The target was RecQ-mediated genome instability protein 2 from Petrolisthes cinctipes.

Target sequence: MKDSMAHGKFDGPALKLHAEDIQKLRKIGVHWRVDGEGPSVVLVWLQGHINSHTPDQCKVELKDGNFVVTINKCQNIPGGNTWITTGLYVMVIGEVDSTDGSINAVKIADLTTTTNTNTIHKQTWMMEVTEAKAVVTENPHLFFP

Starting minibinder sequence: GMEKIKEKLKEIYPDEYDELMKEMEGKSKEEQLYEFKMIVQADPWADPKDRAELIELILKEMN

Here is the predicted structure of the unmutated complex.
Amino acid sequence: MKDSMAHGKFDGPALKLHAEDIQKLRKIGVHWRVDGEGPSVVLVWLQGHINSHTPDQCKVELKDGNFVVTINKCQNIPGGNTWITTGLYVMVIGEVDSTDGSINAVKIADLTTTTNTNTIHKQTWMMEVTEAKAVVTENPHLFFP
Amino acid sequence: GMEKIKEKLKEIYPDEYDELMKEMEGKSKEEQLYEFKMIVQADPWADPKDRAELIELILKEMN
């Protein structure tokens, strides 16, 4: 059932965004929004290359194009964090901190360990983000609190 | 083709497969492929290898 798969630790949809979008988050009232507009951003789905991992500070830097996002609180993600090294292509599910807009890790998964298909994750990401943003634009009443 | 995509969907989503196939009845091949792509792309918990294989099969069939 899709309901059982959707109701795990992950409450509600994660918005597929680029790292550039994270740097454009602005707080309007109690909501964080890209450029101060559009849907409230609570959970995000990011993809990119690991730029650095600072285990003693529980931080990972994720690079997507020319933009870097710091992912905090990486100590308790599923599957552990000892595998996280510079250059890996990963997906990150993160929660936007309600107070300061920082990104706190919910899940980080290695997308480079697939053999002939690791580039498909990277190849499709631009289109996935574009499609996800189009759904939001076409359905503002579902995403505008 | 479509048979391989459905076999992979059943492997990834064994408990949801029969209901999903019922929902696809009456939909065109293009509509079904789009729905399959959206389901796996929206699932942050799917094994990356399964996700990559399924997306690759779907995109190839969409061409």

All structures and binding outcomes described here were computed, and none was measured.

In round 1, P44K was predicted to be detrimental to binding relative to the starting design. The loop proline had packed on target W45 and I93, with a backbone hydrogen bond to target K107. The variant had no reliable pose, perhaps because lysine brought positive charge to a hydrophobic patch bordered by target lysines.

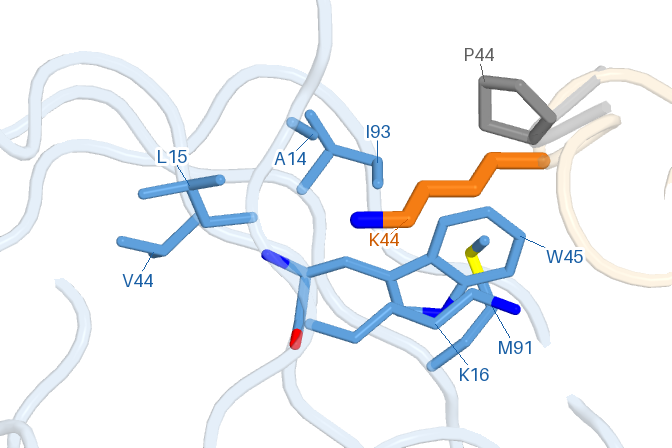
P44K overlaid on the earlier pose near target K16, W45 and I93, with the old side chain gray, the new one orange and target residues blue. Throughout, dashed lines are the polar contacts of just the one model drawn; the text counts only contacts that most of the models share.

In round 2, I55L appeared to boost predicted binding and became the incumbent. Isoleucine in helix 4 had only grazed target I120 and T124, whereas leucine packed on I120, suggesting that its shape suited this helical surface better. As the pose shifted, binder A52 gained a backbone hydrogen bond to target H121. Binder R51 lost both its salt bridge with target E128 and its proximity to the like-charged target K16.

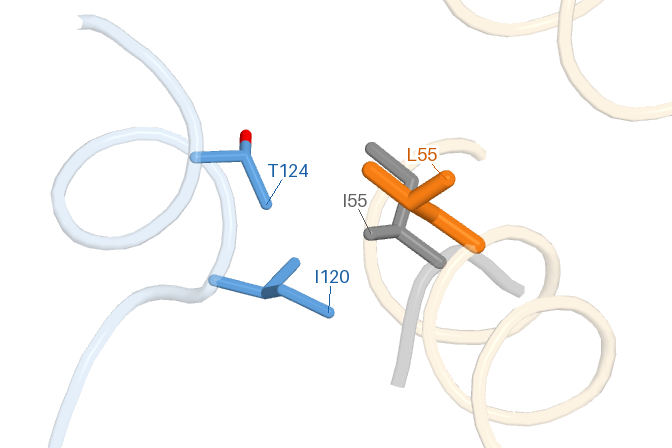
I55L beside target I120 and T124.

In round 3, the computed effect of P48L on binding was negative. The proline had packed on target L111 and made a backbone hydrogen bond to target H121. Leucine gave no dependable pose, so a larger hydrophobic side chain was apparently not enough at this site in helix 4.

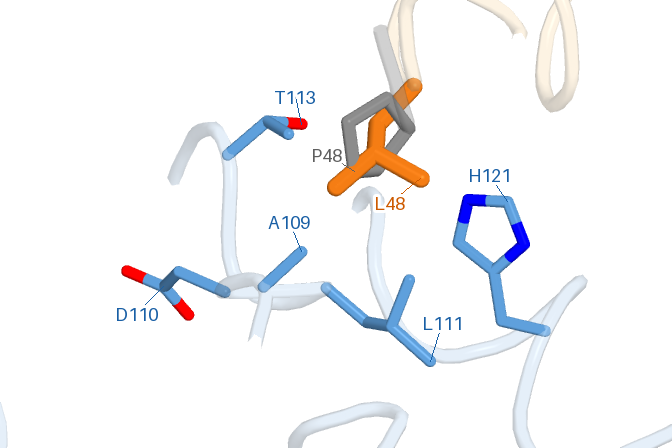
P48L near target A109, L111 and H121.

In round 4, P44N+P48M was a step backward from the incumbent in predicted binding. Asparagine kept the contacts of P44, and methionine added target M91 to those of P48. In the shifted pose, binder R51 regained bonds to target H121 and E128 but again approached target K16, while binder A52 lost its hydrogen bond. These changes did not clearly explain the decline.

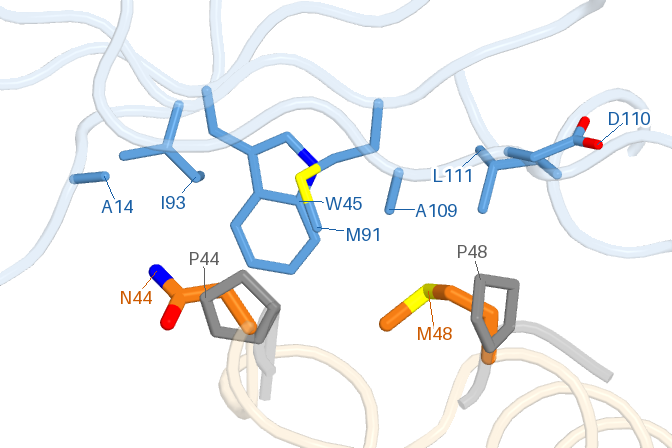
P44N+P48M with target W45, M91, I93 and L111.

In round 5, the A42L+P44E change hurt modelled binding. Leucine at the end of helix 3 only brushed the target, as alanine had. Glutamate kept the proline's contacts and added a hydrogen bond to the backbone of target A14. However, the pose moved and brought binder R51 near target K16, a repulsion that may have offset the new bond.

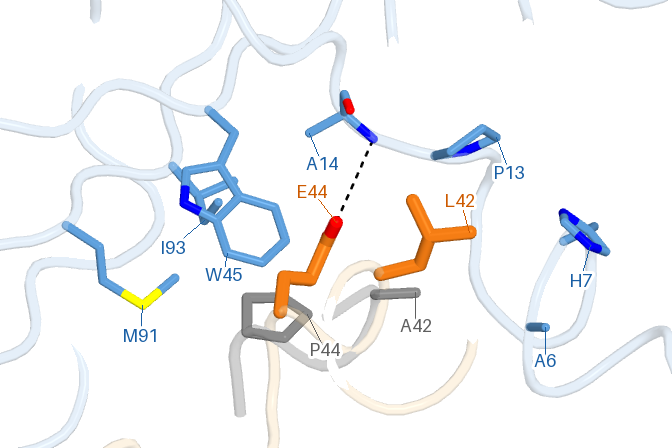
A42L+P44E near target P13, A14, W45 and I93.

In round 6, Q41N+P48M was predicted to benefit binding and was carried forward. Asparagine in helix 3 kept the backbone hydrogen bond to target K16 and the packing on target E128, but lost glutamine's hydrogen bond to E128. Methionine traded the proline's backbone bond for wider packing, on target M91, L111 and H121. In the new pose, binder A46 hydrogen-bonded to target K107, and binder R51 replaced A52 at target H121 while nearing target K16. Since P48M had also featured in round 4, its value seemed to depend on the accompanying mutation.

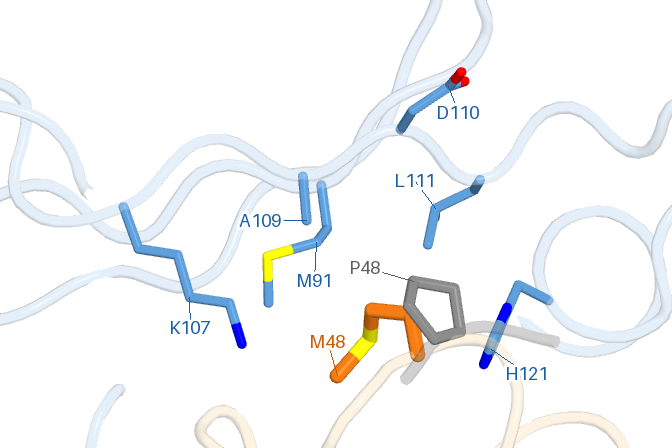
P48M among target M91, L111 and H121.

In round 7, K37A+R51L appeared to compromise predicted binding severely. Binder K37 had formed a salt bridge with target E131. Binder R51 had formed another with target E128, packed on target W45 and H121, and hydrogen-bonded to H121. No reliable pose remained, plausibly because neither replacement could pair with those acidic residues.

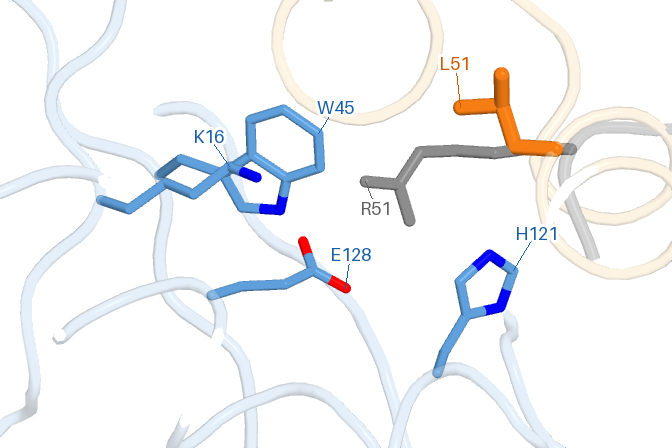
R51L overlaid on the earlier pose, with target K16, W45, H121 and E128.

In round 8, the computed effect of E16Q+M38Q on binding was about neutral, and the incumbent was retained. Binder E16, in helix 2, had packed on target M1, a contact that glutamine did not keep. Position 38 made no lasting contact with either side chain. Both sites seemed peripheral in this pose.

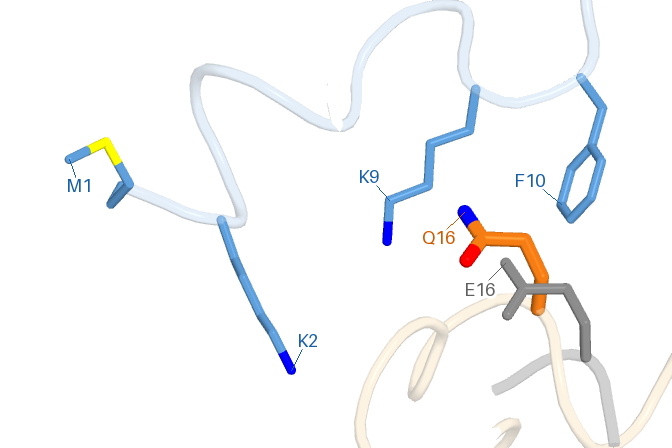
E16Q near target M1, K2, K9 and F10.

In round 9, L55T was a large step backward in predicted binding. Threonine only skimmed target I120, where leucine had packed. Binder M48 and A52 gained contacts with target H121, but these did not compensate. As in round 2, a β-branched side chain seemed to reach I120 poorly, and this one was also smaller and more polar.

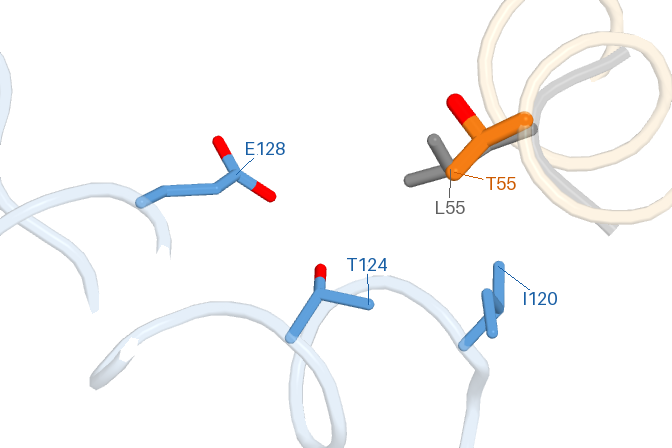
L55T facing target I120, T124 and E128.

In round 10, the M48V+A52W change badly hurt modelled binding. Methionine had spanned target M91, L111 and H121, and alanine had lain just within reach of target I120 and H121. The variant could not be placed with confidence. Valine may have been too short, or tryptophan too bulky for the gap between the helices.

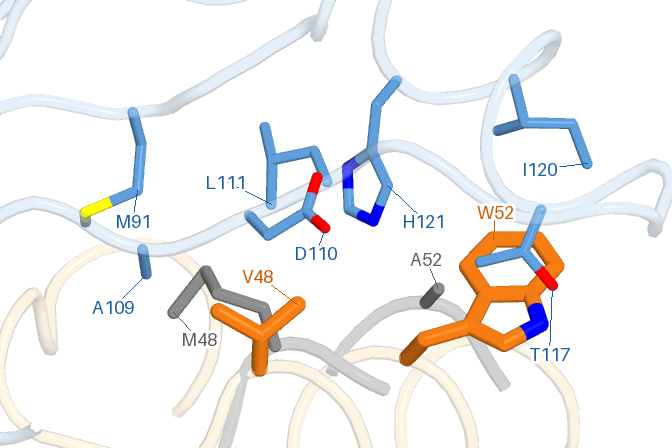
M48V+A52W with target M91, L111, I120 and H121.

In round 11, K37E+L55V was predicted to be strongly detrimental relative to the incumbent. No credible pose emerged. Glutamate replaced the salt-bridge partner of target E131 with a like charge, and valine shortened the side chain that had packed on target I120. Either could have been responsible.

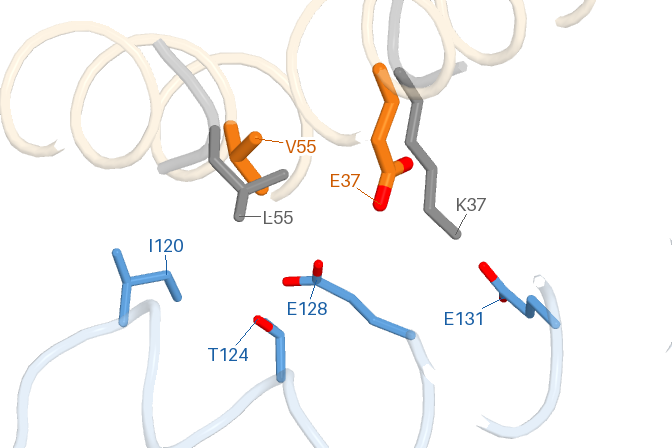
K37E+L55V overlaid on the earlier pose, with target I120, T124, E128 and E131.

In round 12, W45D+R51A appeared to weaken predicted binding greatly. The binder's loop tryptophan had packed on target D3, I93, V106 and K107, a largely nonpolar surface that aspartate would cover poorly. Alanine could not reproduce the arginine's bonds to target H121 and E128. The pose became uncertain, and the two losses could not be separated.

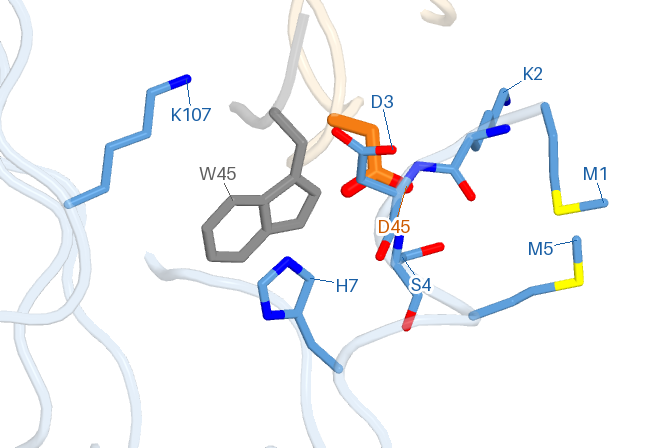
W45D overlaid on the earlier pose, near target D3, M5 and K107.

In round 13, the computed effect of M38L+M48L on binding was strongly negative, with no dependable pose. Binder M38 had made no stable contact, whereas M48 had packed on target M91, L111 and H121. Together with round 3, this suggested that branched leucine fitted position 48 less well than flexible, unbranched methionine.

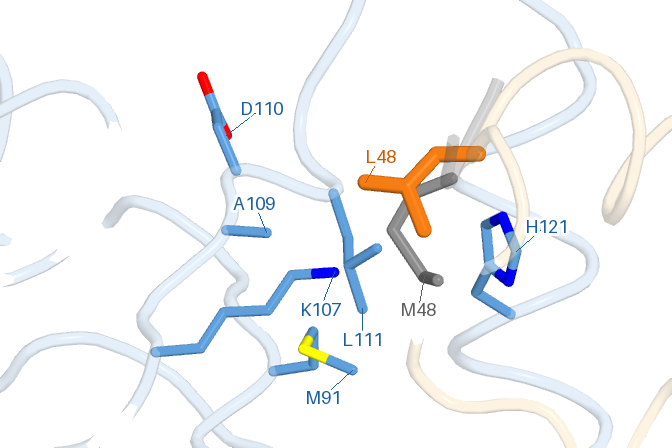
M48L beside target M91, L111 and H121.

In round 14, I39M+E56A fell far behind the incumbent in predicted binding. Position 39 had no persistent target contact before or after. Binder E56, in helix 4, had packed on target I120, which alanine scarcely reached. Lost coverage of I120 may have contributed, although so small a change did not fully explain the size of the decline.

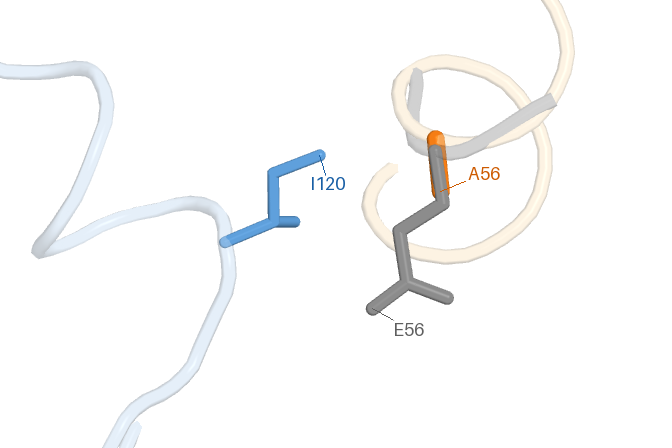
E56A next to target I120.

In round 15, the I39V+D43K+W45L+E56L change hurt modelled binding markedly and left no reliable pose. Binder I39 had lacked a steady contact, D43 had grazed target W45, and E56 had packed on target I120. Replacing the binder's tryptophan removed a broad ring from target I93, V106 and K107. That was a plausible cause, but it was not isolated.

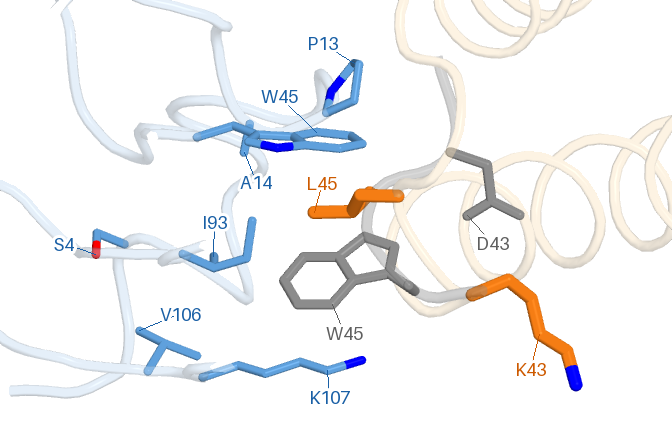
D43K+W45L near target W45, I93, V106 and K107.

In round 16, P44W+A52G was predicted to be beneficial and became the incumbent. Tryptophan kept the proline's contacts, extended the packing to target F10, A14, L43 and V106, and hydrogen-bonded to the backbone of target G12. Glycine made a backbone hydrogen bond to target H121, which alanine had only grazed, perhaps by letting helix 4 sit closer. The pose shifted: binder M48 also bonded to H121, binder Y13 and E16 packed on target M5, and binder W45 left target I93, V106 and K107. The new ring seemed to take over that surface, though neither mutation was tested alone.

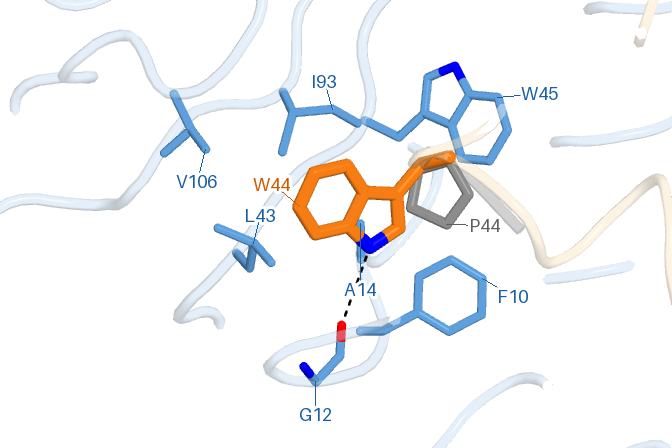
P44W among target F10, G12, A14, L43, W45, I93 and V106.

In round 17, Y13H+A46G+R51G+L59E appeared to compromise predicted binding heavily, and no trustworthy pose was found. Binder Y13 had packed on target M5, A46 had made a backbone bond to target K107, and L59 had packed on target I120. Glycine removed the arginine's side-chain contacts with target W45, H121 and E128. Every variant lacking R51 had now lost its pose, although each carried other mutations.

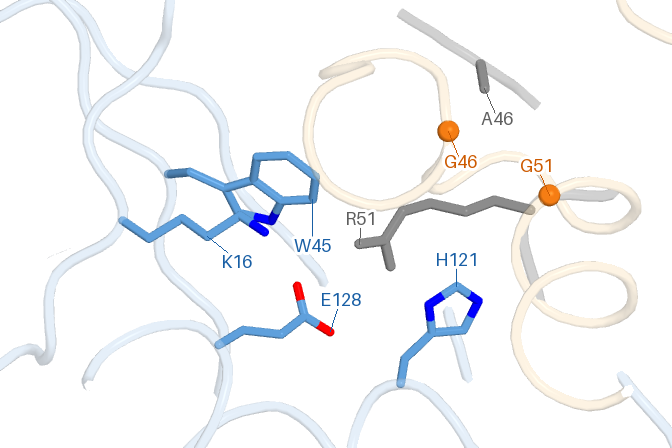
A46G+R51G overlaid on the earlier pose, with target K16, W45, H121 and E128.

In round 18, the computed effect of M2L+L20F+W44N+K49D on binding was positive, and all four mutations were kept. Position 2 remained without a steady contact. Phenylalanine in helix 2 packed on target F10, whereas leucine had packed on target M1. Asparagine covered less surface than tryptophan but packed on target P13, A14 and I93, hydrogen-bonded to the A14 backbone and kept the bond to target K107. Aspartate in helix 4 made a backbone hydrogen bond to target T117, where lysine had made no lasting contact.

Elsewhere, binder I39 gained target F10, binder N41 added a hydrogen bond to target K16, binder W45 moved from F10 to target V106, and binder Y13 left target M5. The smaller residue at 44 may have freed F10 to pack against the binder's helices, but no single mutation could be credited.

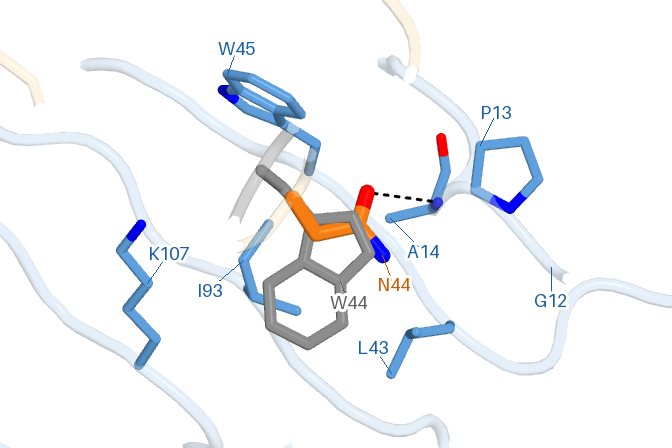
W44N with target P13, A14, I93 and K107.

In round 19, E35F+N44P was a step backward from the incumbent in predicted binding. Position 35, in helix 3, made no stable contact as either residue. Proline packed on target W45 and I93 and kept the bond to target K107, but lost asparagine's contacts with target P13 and A14. The pose shifted, and binder Y13, F20 and I39 all lost target F10. This suggested that the bond to A14 had helped hold the target loop bearing F10.

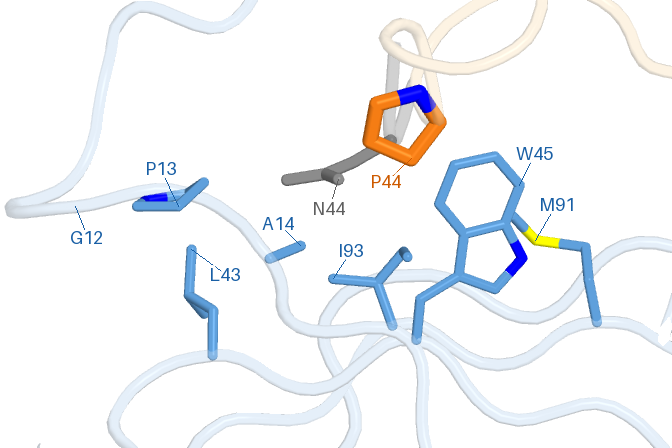
E35F+N44P shown at position 44, with target P13, A14, W45 and I93.

The best design was that of round 18, which carried M2L, L20F, Q41N, P44N, P48M, K49D, A52G and I55L. It had a confidently modelled interface and was predicted to bind far better than the starting design.

Final sequence: GLEKIKEKLKEIYPDEYDEFMKEMEGKSKEEQLYEFKMIVNADNWADMDDRGELLELILKEMN

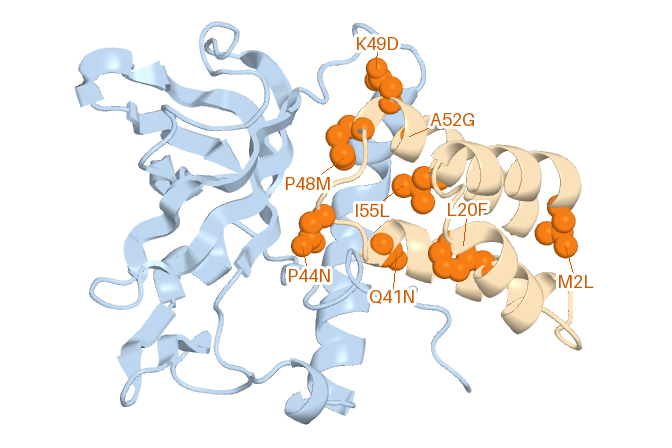
The final complex, with the target pale blue, the binder pale orange and side chains that differ from the start as orange spheres.

Overall, the predictions favored a binder whose helix 4 presented leucine at 55 and a long side chain at 56 to target I120, with binder L59 on target M127. They favored methionine at 48, in combination with N41, against target M91 and L111, and a small residue at 52. Positive side chains at 37 and 51 paired with target E131 and E128, and R51 also engaged target W45 and H121. In the binder's loop, the preferred arrangement was tryptophan at 45 over target V106 and K107, with backbone bonds from 44 and 46 to K107. Position 44 accommodated a large aromatic ring or, in the best design, an asparagine bonded to target A14, while binder Y13, F20 and I39 gathered around target F10.

The predictions disfavored lysine at 44, leucine at 48 and β-branched residues at 55. On the weaker evidence of combined mutations, they also disfavored valine at 48, bulk at 52, shortening E56, and replacing binder K37, W45 or R51.